User: The target is the bacterial UPF0235 protein HY329_02040, or possibly one domain of it: MTAHLDVRVQPGAKRESVTAQPDGSLRVSVRAPALEGRANRAVEELLAKTLGIPRSRVRIIRGESARQKVVEVETLDAEECLRRIGS

The starting antibody Fv is: VH: QVQLQQSGAELVRAGSSVKMSCKASGYTSRFSSFNWVKQRPGQGLEWIGYIYAYNGQTSYNEKFKGKTTLTVDRSSSTAYMQLRSLTSEDAAVYFCARSDRSSSSRGPSFFDSWGQGTTLTVSS VL: DIQMTQTTSSLSASLGDRVTISCRASQDIDNVLNWYQQKPDGTVKLLIYYAKHLKSGVPSRFSGSGSGTDYSLTISNLEHEDIATYFCQQGLQLPLTFGGGTKLEIK

Computed backbone of the complex, before any changes:
Amino acid sequence: MTAHLDVRVQPGAKRESVTAQPDGSLRVSVRAPALEGRANRAVEELLAKTLGIPRSRVRIIRGESARQKVVEVETLDAEECLRRIGS
Amino acid sequence: QVQLQQSGAELVRAGSSVKMSCKASGYTSRFSSFNWVKQRPGQGLEWIGYIYAYNGQTSYNEKFKGKTTLTVDRSSSTAYMQLRSLTSEDAAVYFCARSDRSSSSRGPSFFDSWGQGTTLTVSS
Amino acid sequence: DIQMTQTTSSLSASLGDRVTISCRASQDIDNVLNWYQQKPDGTVKLLIYYAKHLKSGVPSRFSGSGSGTDYSLTISNLEHEDIATYFCQQGLQLPLTFGGGTKLEIK
């Protein structure tokens, strides 16, 4: 079971957050800057923590150099991901 | 691990309509879409349209608007495609395919599960 | 609409060979390029999504590459089970569109 999440990233934020939007997309803020993949690793780590799963199950698969990304999550479907984020 | 089971082969007279089904098992996300794909020999694969299981939202390839109607029964996880005013051009194998994406506003990007196909033959 | 072109409609290769199947988009599709395998019995499965990501359960001898408008599927160490037709598909914008397919035969 695998979910594909549409994510918009804000790097260099004061606070970290994961917020679901009405259409099912996510807004993700991380402190890490948009440098040398640091923001990408921070996004994967924050999502894994928020979902309560190992980081190895969360991977950016599209938009590595863009703010609009697709993130793959293993072992959960998209509805379960959104449920965990909204709680 | 979603499995898609399509209804059986159809032999239908030209001018009539046909309705075929695609039942998902092991499903699943409210953001999953049922997609329909036409395959004629020598024509390759053509995307017909999608319907979201959650809200019944559809999008059609303009080529198939007026020809097709997509519906879904969420309680049984079954999508339906109706083809109307059948001609010999409609004789094909029709696949249903699943896409799962968390944003309903962006539509499908790839198909991670495919049904076995439904063969439609059109008689004069 | 984005047109997808697979200029090679069929190819023949030997067991153990390495083959490359090409796919070209009429405009930049930003790696939203997927590959499917259709076996002779008609069954279809996803091999690769977003240009290079291998679907779980697909043998590692399959790989994808490319960017922009030019993409490739490579099959290393061909086996009999690889007899199939291979389709590329762009997922960037509607309508979703497929390449014409490349039929692989093994002799």

Where does the antibody sit?

Expert: It is modelled against target strands carrying H4, L5, D6, I61, R62, V70 and E72, the turn around D23 and G24, and a helix bearing E79 and L82. All structures and binding effects here are computed predictions, not measurements.

Numbering is sequential along each chain. Antibody residues are marked VH or VL, and unmarked residues are the target's. Each trial is compared with the reference, the best design so far.

User: The first trial pairs VH S105D and VH R106K in CDR-H3. The serine hydrogen-bonds to D23, and the arginine packs against D6. What happens?

Expert: The pair is predicted to be neutral, so the reference stays. The new aspartate lies near the like-charged D23, and the lysine only grazes D6 and Q68. Neither looks favorable, yet the model tolerates them.

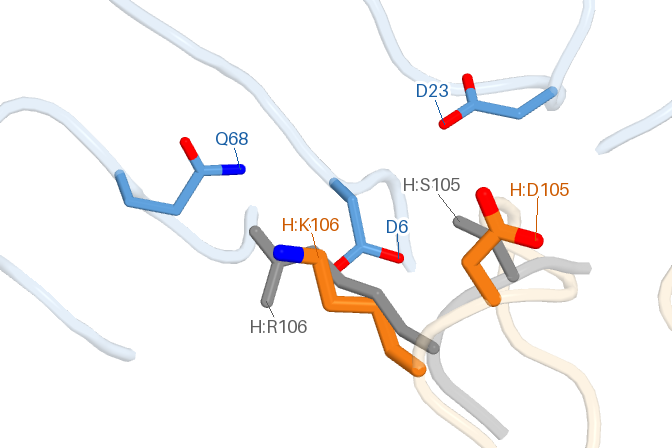
VH S105D and VH R106K near D6, D23 and Q68, with old side chains gray, new ones orange and target residues blue. These views use one predicted model apiece and draw its polar contacts as dashes; only those that persist from model to model count as bonds in the text.

User: What about VH F31I, VH S103Q, VH R106Y and VL Y49K? VH F31 rests on G24 and L82, VH S103 and VH R106 on D6, and VL Y49 on I61 and E72. The serine also hydrogen-bonds to D23, and the tyrosine to E72.

Expert: Predicted binding is weaker, and the variant has no reliable pose. Losing aromatic packing in both chains could be responsible, but the mutations cannot be judged separately.

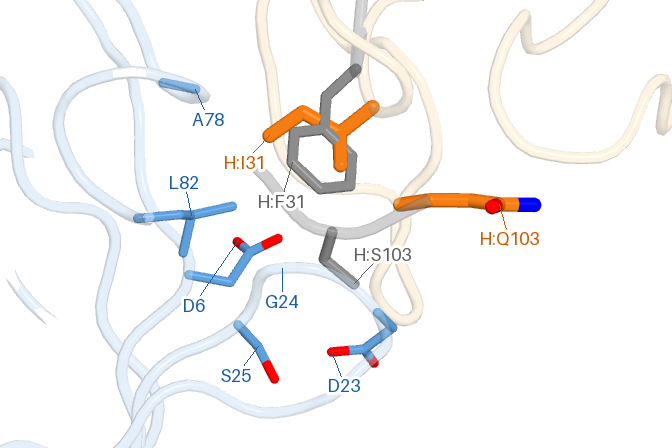
VH F31I and VH S103Q with D6, D23, G24 and L82.

User: Next come VH R101K, VH S105G, VL V32P and VL Y50R. VH R101 forms a salt bridge with D6, VH S105 bonds to D23, VL V32 touches R62, and VL Y50 lies across I61, R62 and V70.

Expert: This set is predicted to be strongly deleterious, and the model cannot place the antibody with confidence. An arginine beside R62 might be repelled and a proline might distort CDR-L1, though neither is isolated.

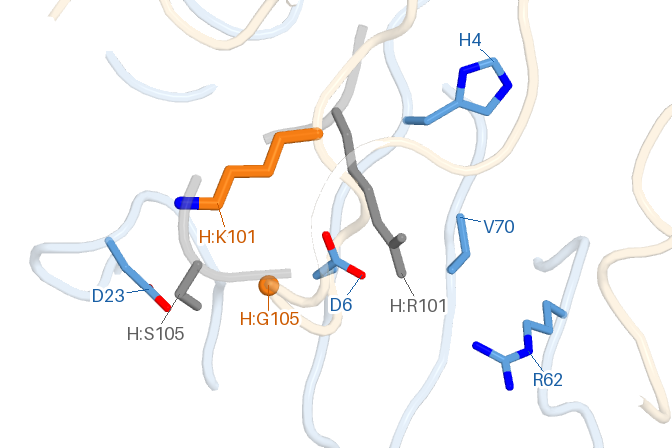
VH R101K and VH S105G, laid onto the reference pose, near D6 and D23.

User: And VH S105G alone, which removes the hydroxyl that bonds to D23?

Expert: The predicted effect is neutral, and the reference stands. Glycine keeps no steady target contact. Together with the aspartate result, this suggests that the hydrogen bond is dispensable, and that glycine alone does not explain the previous trial.

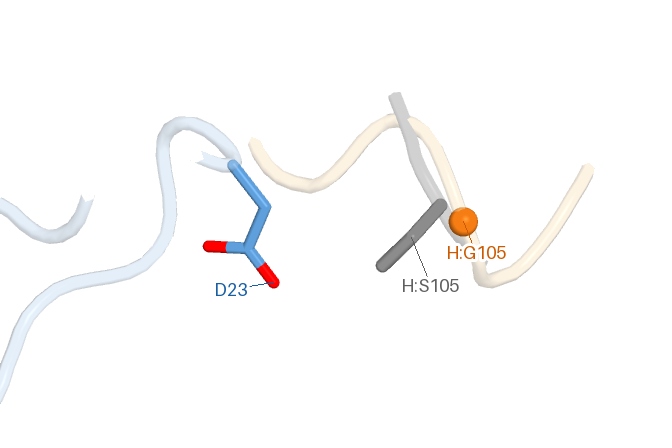
VH S105G beside D23.

User: How do VH S103H and VH F110S fare? The serine sits on D6 and bonds to D23, while the phenylalanine packs against H4.

Expert: Predicted binding is much weaker, with no dependable pose. Histidine may crowd a spot suited to serine, or the shrunken side chain at VH 110 may leave CDR-H3 poorly supported.

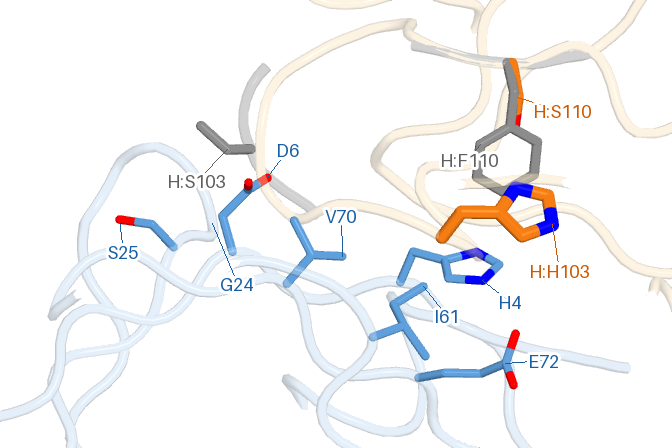
VH S103H and VH F110S, laid onto the reference pose, with H4, D6 and G24.

User: Consider VH T28Q, VH D100E, VH S102E and VL Y49F. VH T28 has no steady contact, VH D100 brushes H4, and VL Y49 bonds to E72. VH S102 pairs backbones with H4, packs on L5, and bonds to the backbone of D6 and G24.

Expert: Together they are predicted to be highly deleterious, and the pose is uncertain. Glutamate is probably too large for the serine's closely surrounded position, and phenylalanine lacks the hydroxyl for E72. The blame cannot be assigned to one mutation.

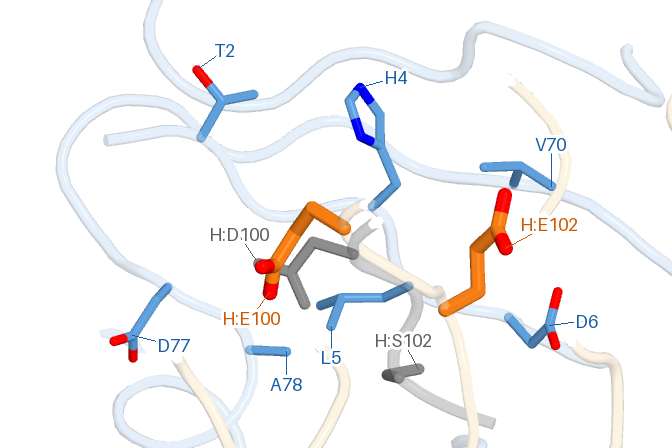
VH S102E and VH D100E with H4, L5 and D6.

User: What does VL Y50K do by itself? That CDR-L2 ring covers I61, R62 and V70.

Expert: It makes predicted binding far weaker, and no trustworthy pose emerges. Lysine probably cannot replace a broad ring on the hydrophobic I61 and V70, and it brings positive charge toward R62. The earlier arginine here may share that problem.

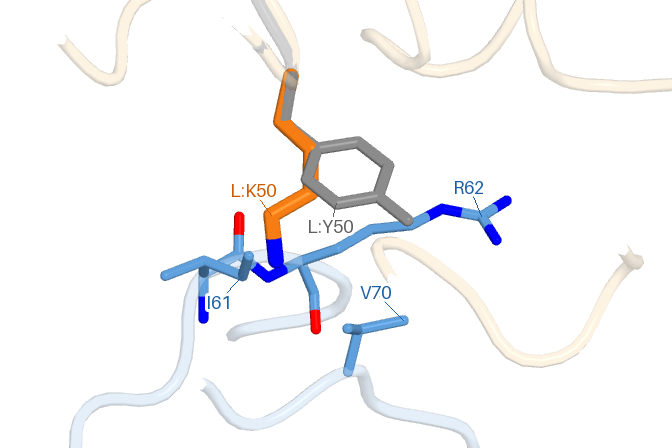
VL Y50K, laid onto the reference pose, with I61, R62 and V70.

User: Now take VH S102K with VH S105T. The first serine nestles among H4, L5, D6 and G24, and the second bonds to D23.

Expert: A strongly deleterious effect is predicted, again without a settled pose. Since VH 105 tolerates other residues, the lysine is the likelier cause. Long side chains of either charge at VH 102 now appear in much weaker predictions, which hints at a lack of room.

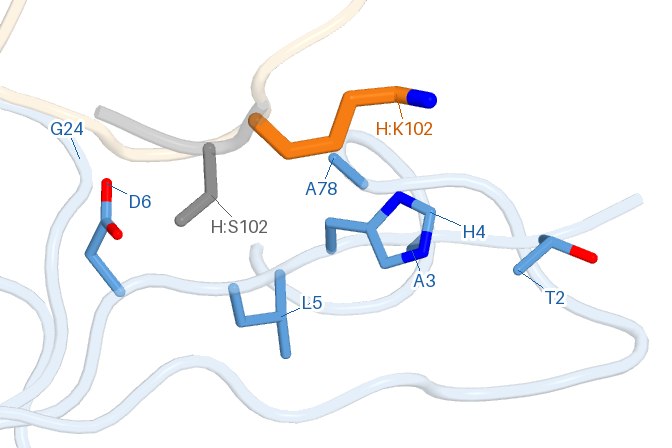
VH S102K with H4, L5, D6 and G24.

User: What of VH Q57K, VH D100E, VH F110L and VL V32D? VH Q57 has no steady contact, VH D100 brushes H4, VH F110 packs on H4, and VL V32 packs on R62.

Expert: The combination is predicted to be beneficial and becomes the reference. VL D32 keeps the packing on R62 and adds a salt bridge, joining the one from VL D30. VH E100 grazes H4 and A78, VH L110 only skims H4, and VH K57 makes no lasting contact.

Elsewhere, VH S29 gains packing on E79 and VH F31 on A78, while VH R106 comes near the like-charged R62. The new salt bridge is an appealing explanation, but no variant isolates it.

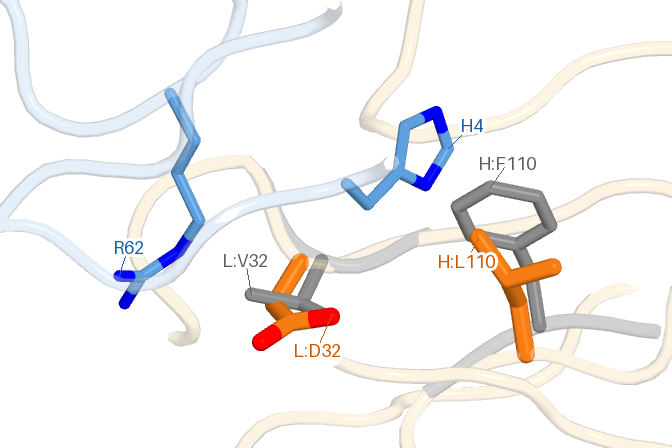
VL V32D and VH F110L with R62 and H4.

User: On that reference, what about VH S104L? The serine shares a backbone hydrogen bond with D23.

Expert: Predicted binding is stronger, and the leucine is carried forward. It keeps the same backbone bond and adds no contact, so the contacts do not explain the gain. An effect on the shape of CDR-H3 is possible.

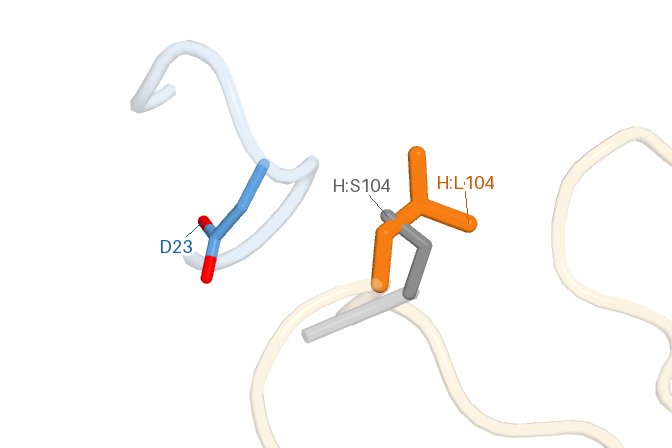
VH S104L beside D23.

User: How does VL Y50L behave, in place of the ring on I61, R62 and V70?

Expert: It is predicted to be severely deleterious. Leucine touches I61 and R62 but misses V70. VH Y27 gains packing on E79, but VH R30 loses its own, and the hydrogen bonds from VH S102 to S25 and VH S103 to D23 disappear. Hydrophobicity alone seems insufficient, and the ring may help seat the whole antibody.

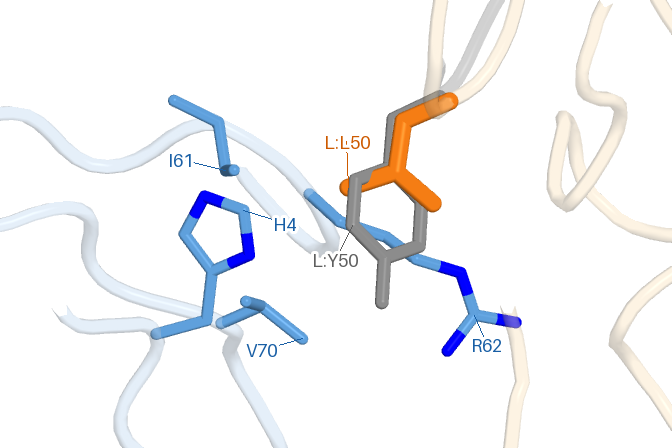
VL Y50L with I61, R62 and V70.

User: And VH Y27N in CDR-H1, where the tyrosine packs on D77 in the reference?

Expert: That mutation is predicted to be neutral and is not kept. Asparagine makes no steady contact, so the packing on D77 apparently contributes little.

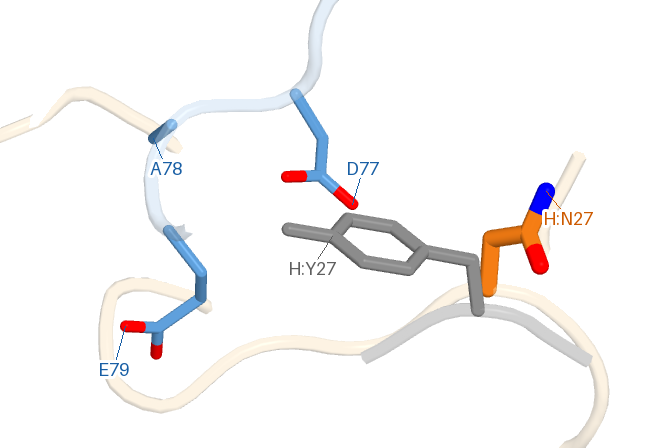
VH Y27N near D77, A78 and E79.

User: What happens with VH S29Q and VL Y50A? The serine touches E79, and the tyrosine spans I61, R62 and V70.

Expert: Predicted binding is weaker. Glutamine packs on and hydrogen-bonds to D77, while alanine reaches only I61. VH R106 bonds to Q68 and leaves the vicinity of R62, which VH R101 now approaches. Given the other replacements at VL 50, the missing ring is the likely cause.

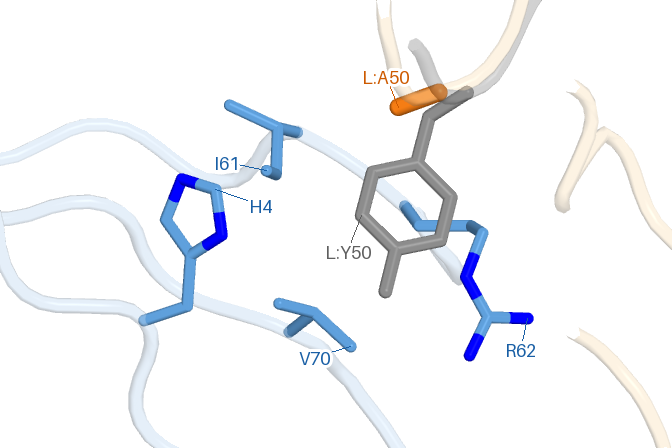
VL Y50A with I61, R62 and V70.

User: Next is VH Y27K with VH S32V. The tyrosine rests on D77, and the serine has no steady target contact.

Expert: The prediction is beneficial, making this the new reference. Neither new residue contacts the target steadily, and VH R106 no longer sits close to R62. Eased repulsion or a reshaped CDR-H1 might help, but the contacts give no clear explanation, and neither mutation can take the credit alone.

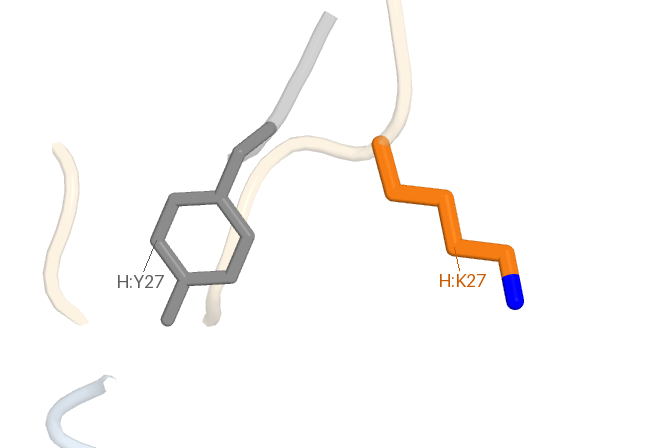
VH Y27K, with the old binder laid onto the new pose and no target residue close enough to draw.

User: What about VL H53L? This CDR-L2 histidine packs on I61 and hydrogen-bonds to its backbone.

Expert: Leucine is predicted to be deleterious. It still packs on I61, but its side chain cannot hydrogen-bond. VL D30 also loses its salt bridge with R62, VL Y49 its packing on I61, and VL Y50 its packing on V70. The histidine's bond may hold these neighbors in register.

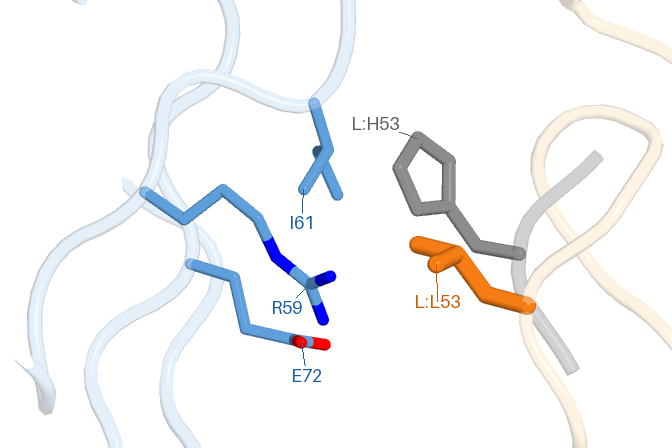
VL H53L with R59, I61 and E72.

User: And VH L104S with VL H53Y? The leucine bonds to D23 through its backbone, and the histidine bonds to and packs on I61.

Expert: Weaker binding is predicted, so the reference stays. Serine keeps the backbone bond and adds another to the D23 backbone, and VH F31 gains packing on E79. Tyrosine packs on R59 and I61 but loses the hydrogen bond. Both mutations may cost something, since one undoes a predicted gain and the other drops the same bond as VL H53L.

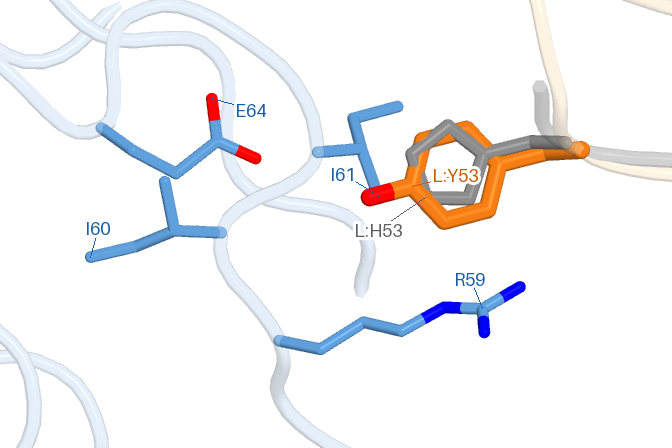
VL H53Y with R59, I61 and E64.

User: What does VL L92R do in CDR-L3, where the leucine only brushes R62?

Expert: It is predicted to be neutral and is not kept. The arginine lies near the like-charged R62, but at this peripheral position a flexible side chain can probably avoid much penalty.

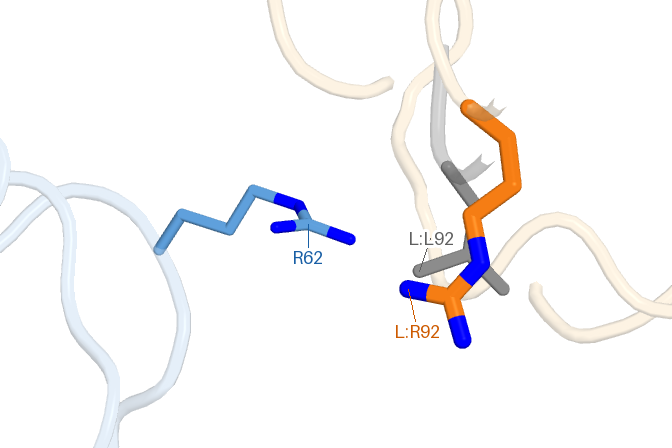
VL L92R beside R62.

User: Which design comes out best overall?

Expert: The best carries VH Y27K, S32V, Q57K, D100E, S104L and F110L, plus VL V32D. Its predicted binding is much stronger than the start's, and its interface is modelled with confidence.

Its sequence is: VH: QVQLQQSGAELVRAGSSVKMSCKASGKTSRFVSFNWVKQRPGQGLEWIGYIYAYNGKTSYNEKFKGKTTLTVDRSSSTAYMQLRSLTSEDAAVYFCARSERSSLSRGPSLFDSWGQGTTLTVSS VL: DIQMTQTTSSLSASLGDRVTISCRASQDIDNDLNWYQQKPDGTVKLLIYYAKHLKSGVPSRFSGSGSGTDYSLTISNLEHEDIATYFCQQGLQLPLTFGGGTKLEIK

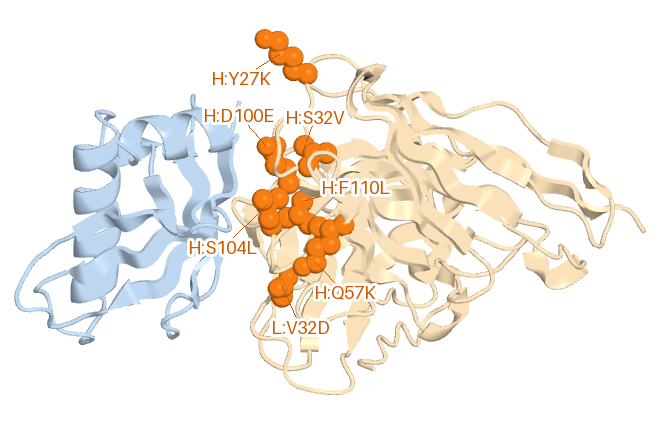
The whole final complex, with the target pale blue, the binder pale orange and side chains that differ from the start as orange spheres.

User: So what does this target want from a binder?

Expert: The predictions favor an aromatic ring at VL 50 over I61, R62 and V70, and a histidine at VL 53 that packs on I61 and bonds to its backbone. Beside them, the best design has VL Y49 bonding to E72 and aspartates at VL 30 and VL 32 pairing with R62, though these are not tested singly.

In CDR-H3, they favor a small serine at VH 102, fitted against the backbone of H4, D6, G24 and S25, and leucine over serine at VH 104. VH S103 bonds to D23, while VH R101 and VH R106 pair with D6, although lysine is tolerated at VH 106. At the helix, VH R30 meets the charge of E79 and VH F31 packs on A78 and L82. VH 105 and VL 92 appear forgiving, and VH 27 needs no ring.

The predictions argue against basic, aliphatic or tiny residues at VL 50 and against losing the hydrogen bond at VL 53. Less certainly, since those mutations come only in combinations, they also disfavor larger side chains at VH 102 and VH 103.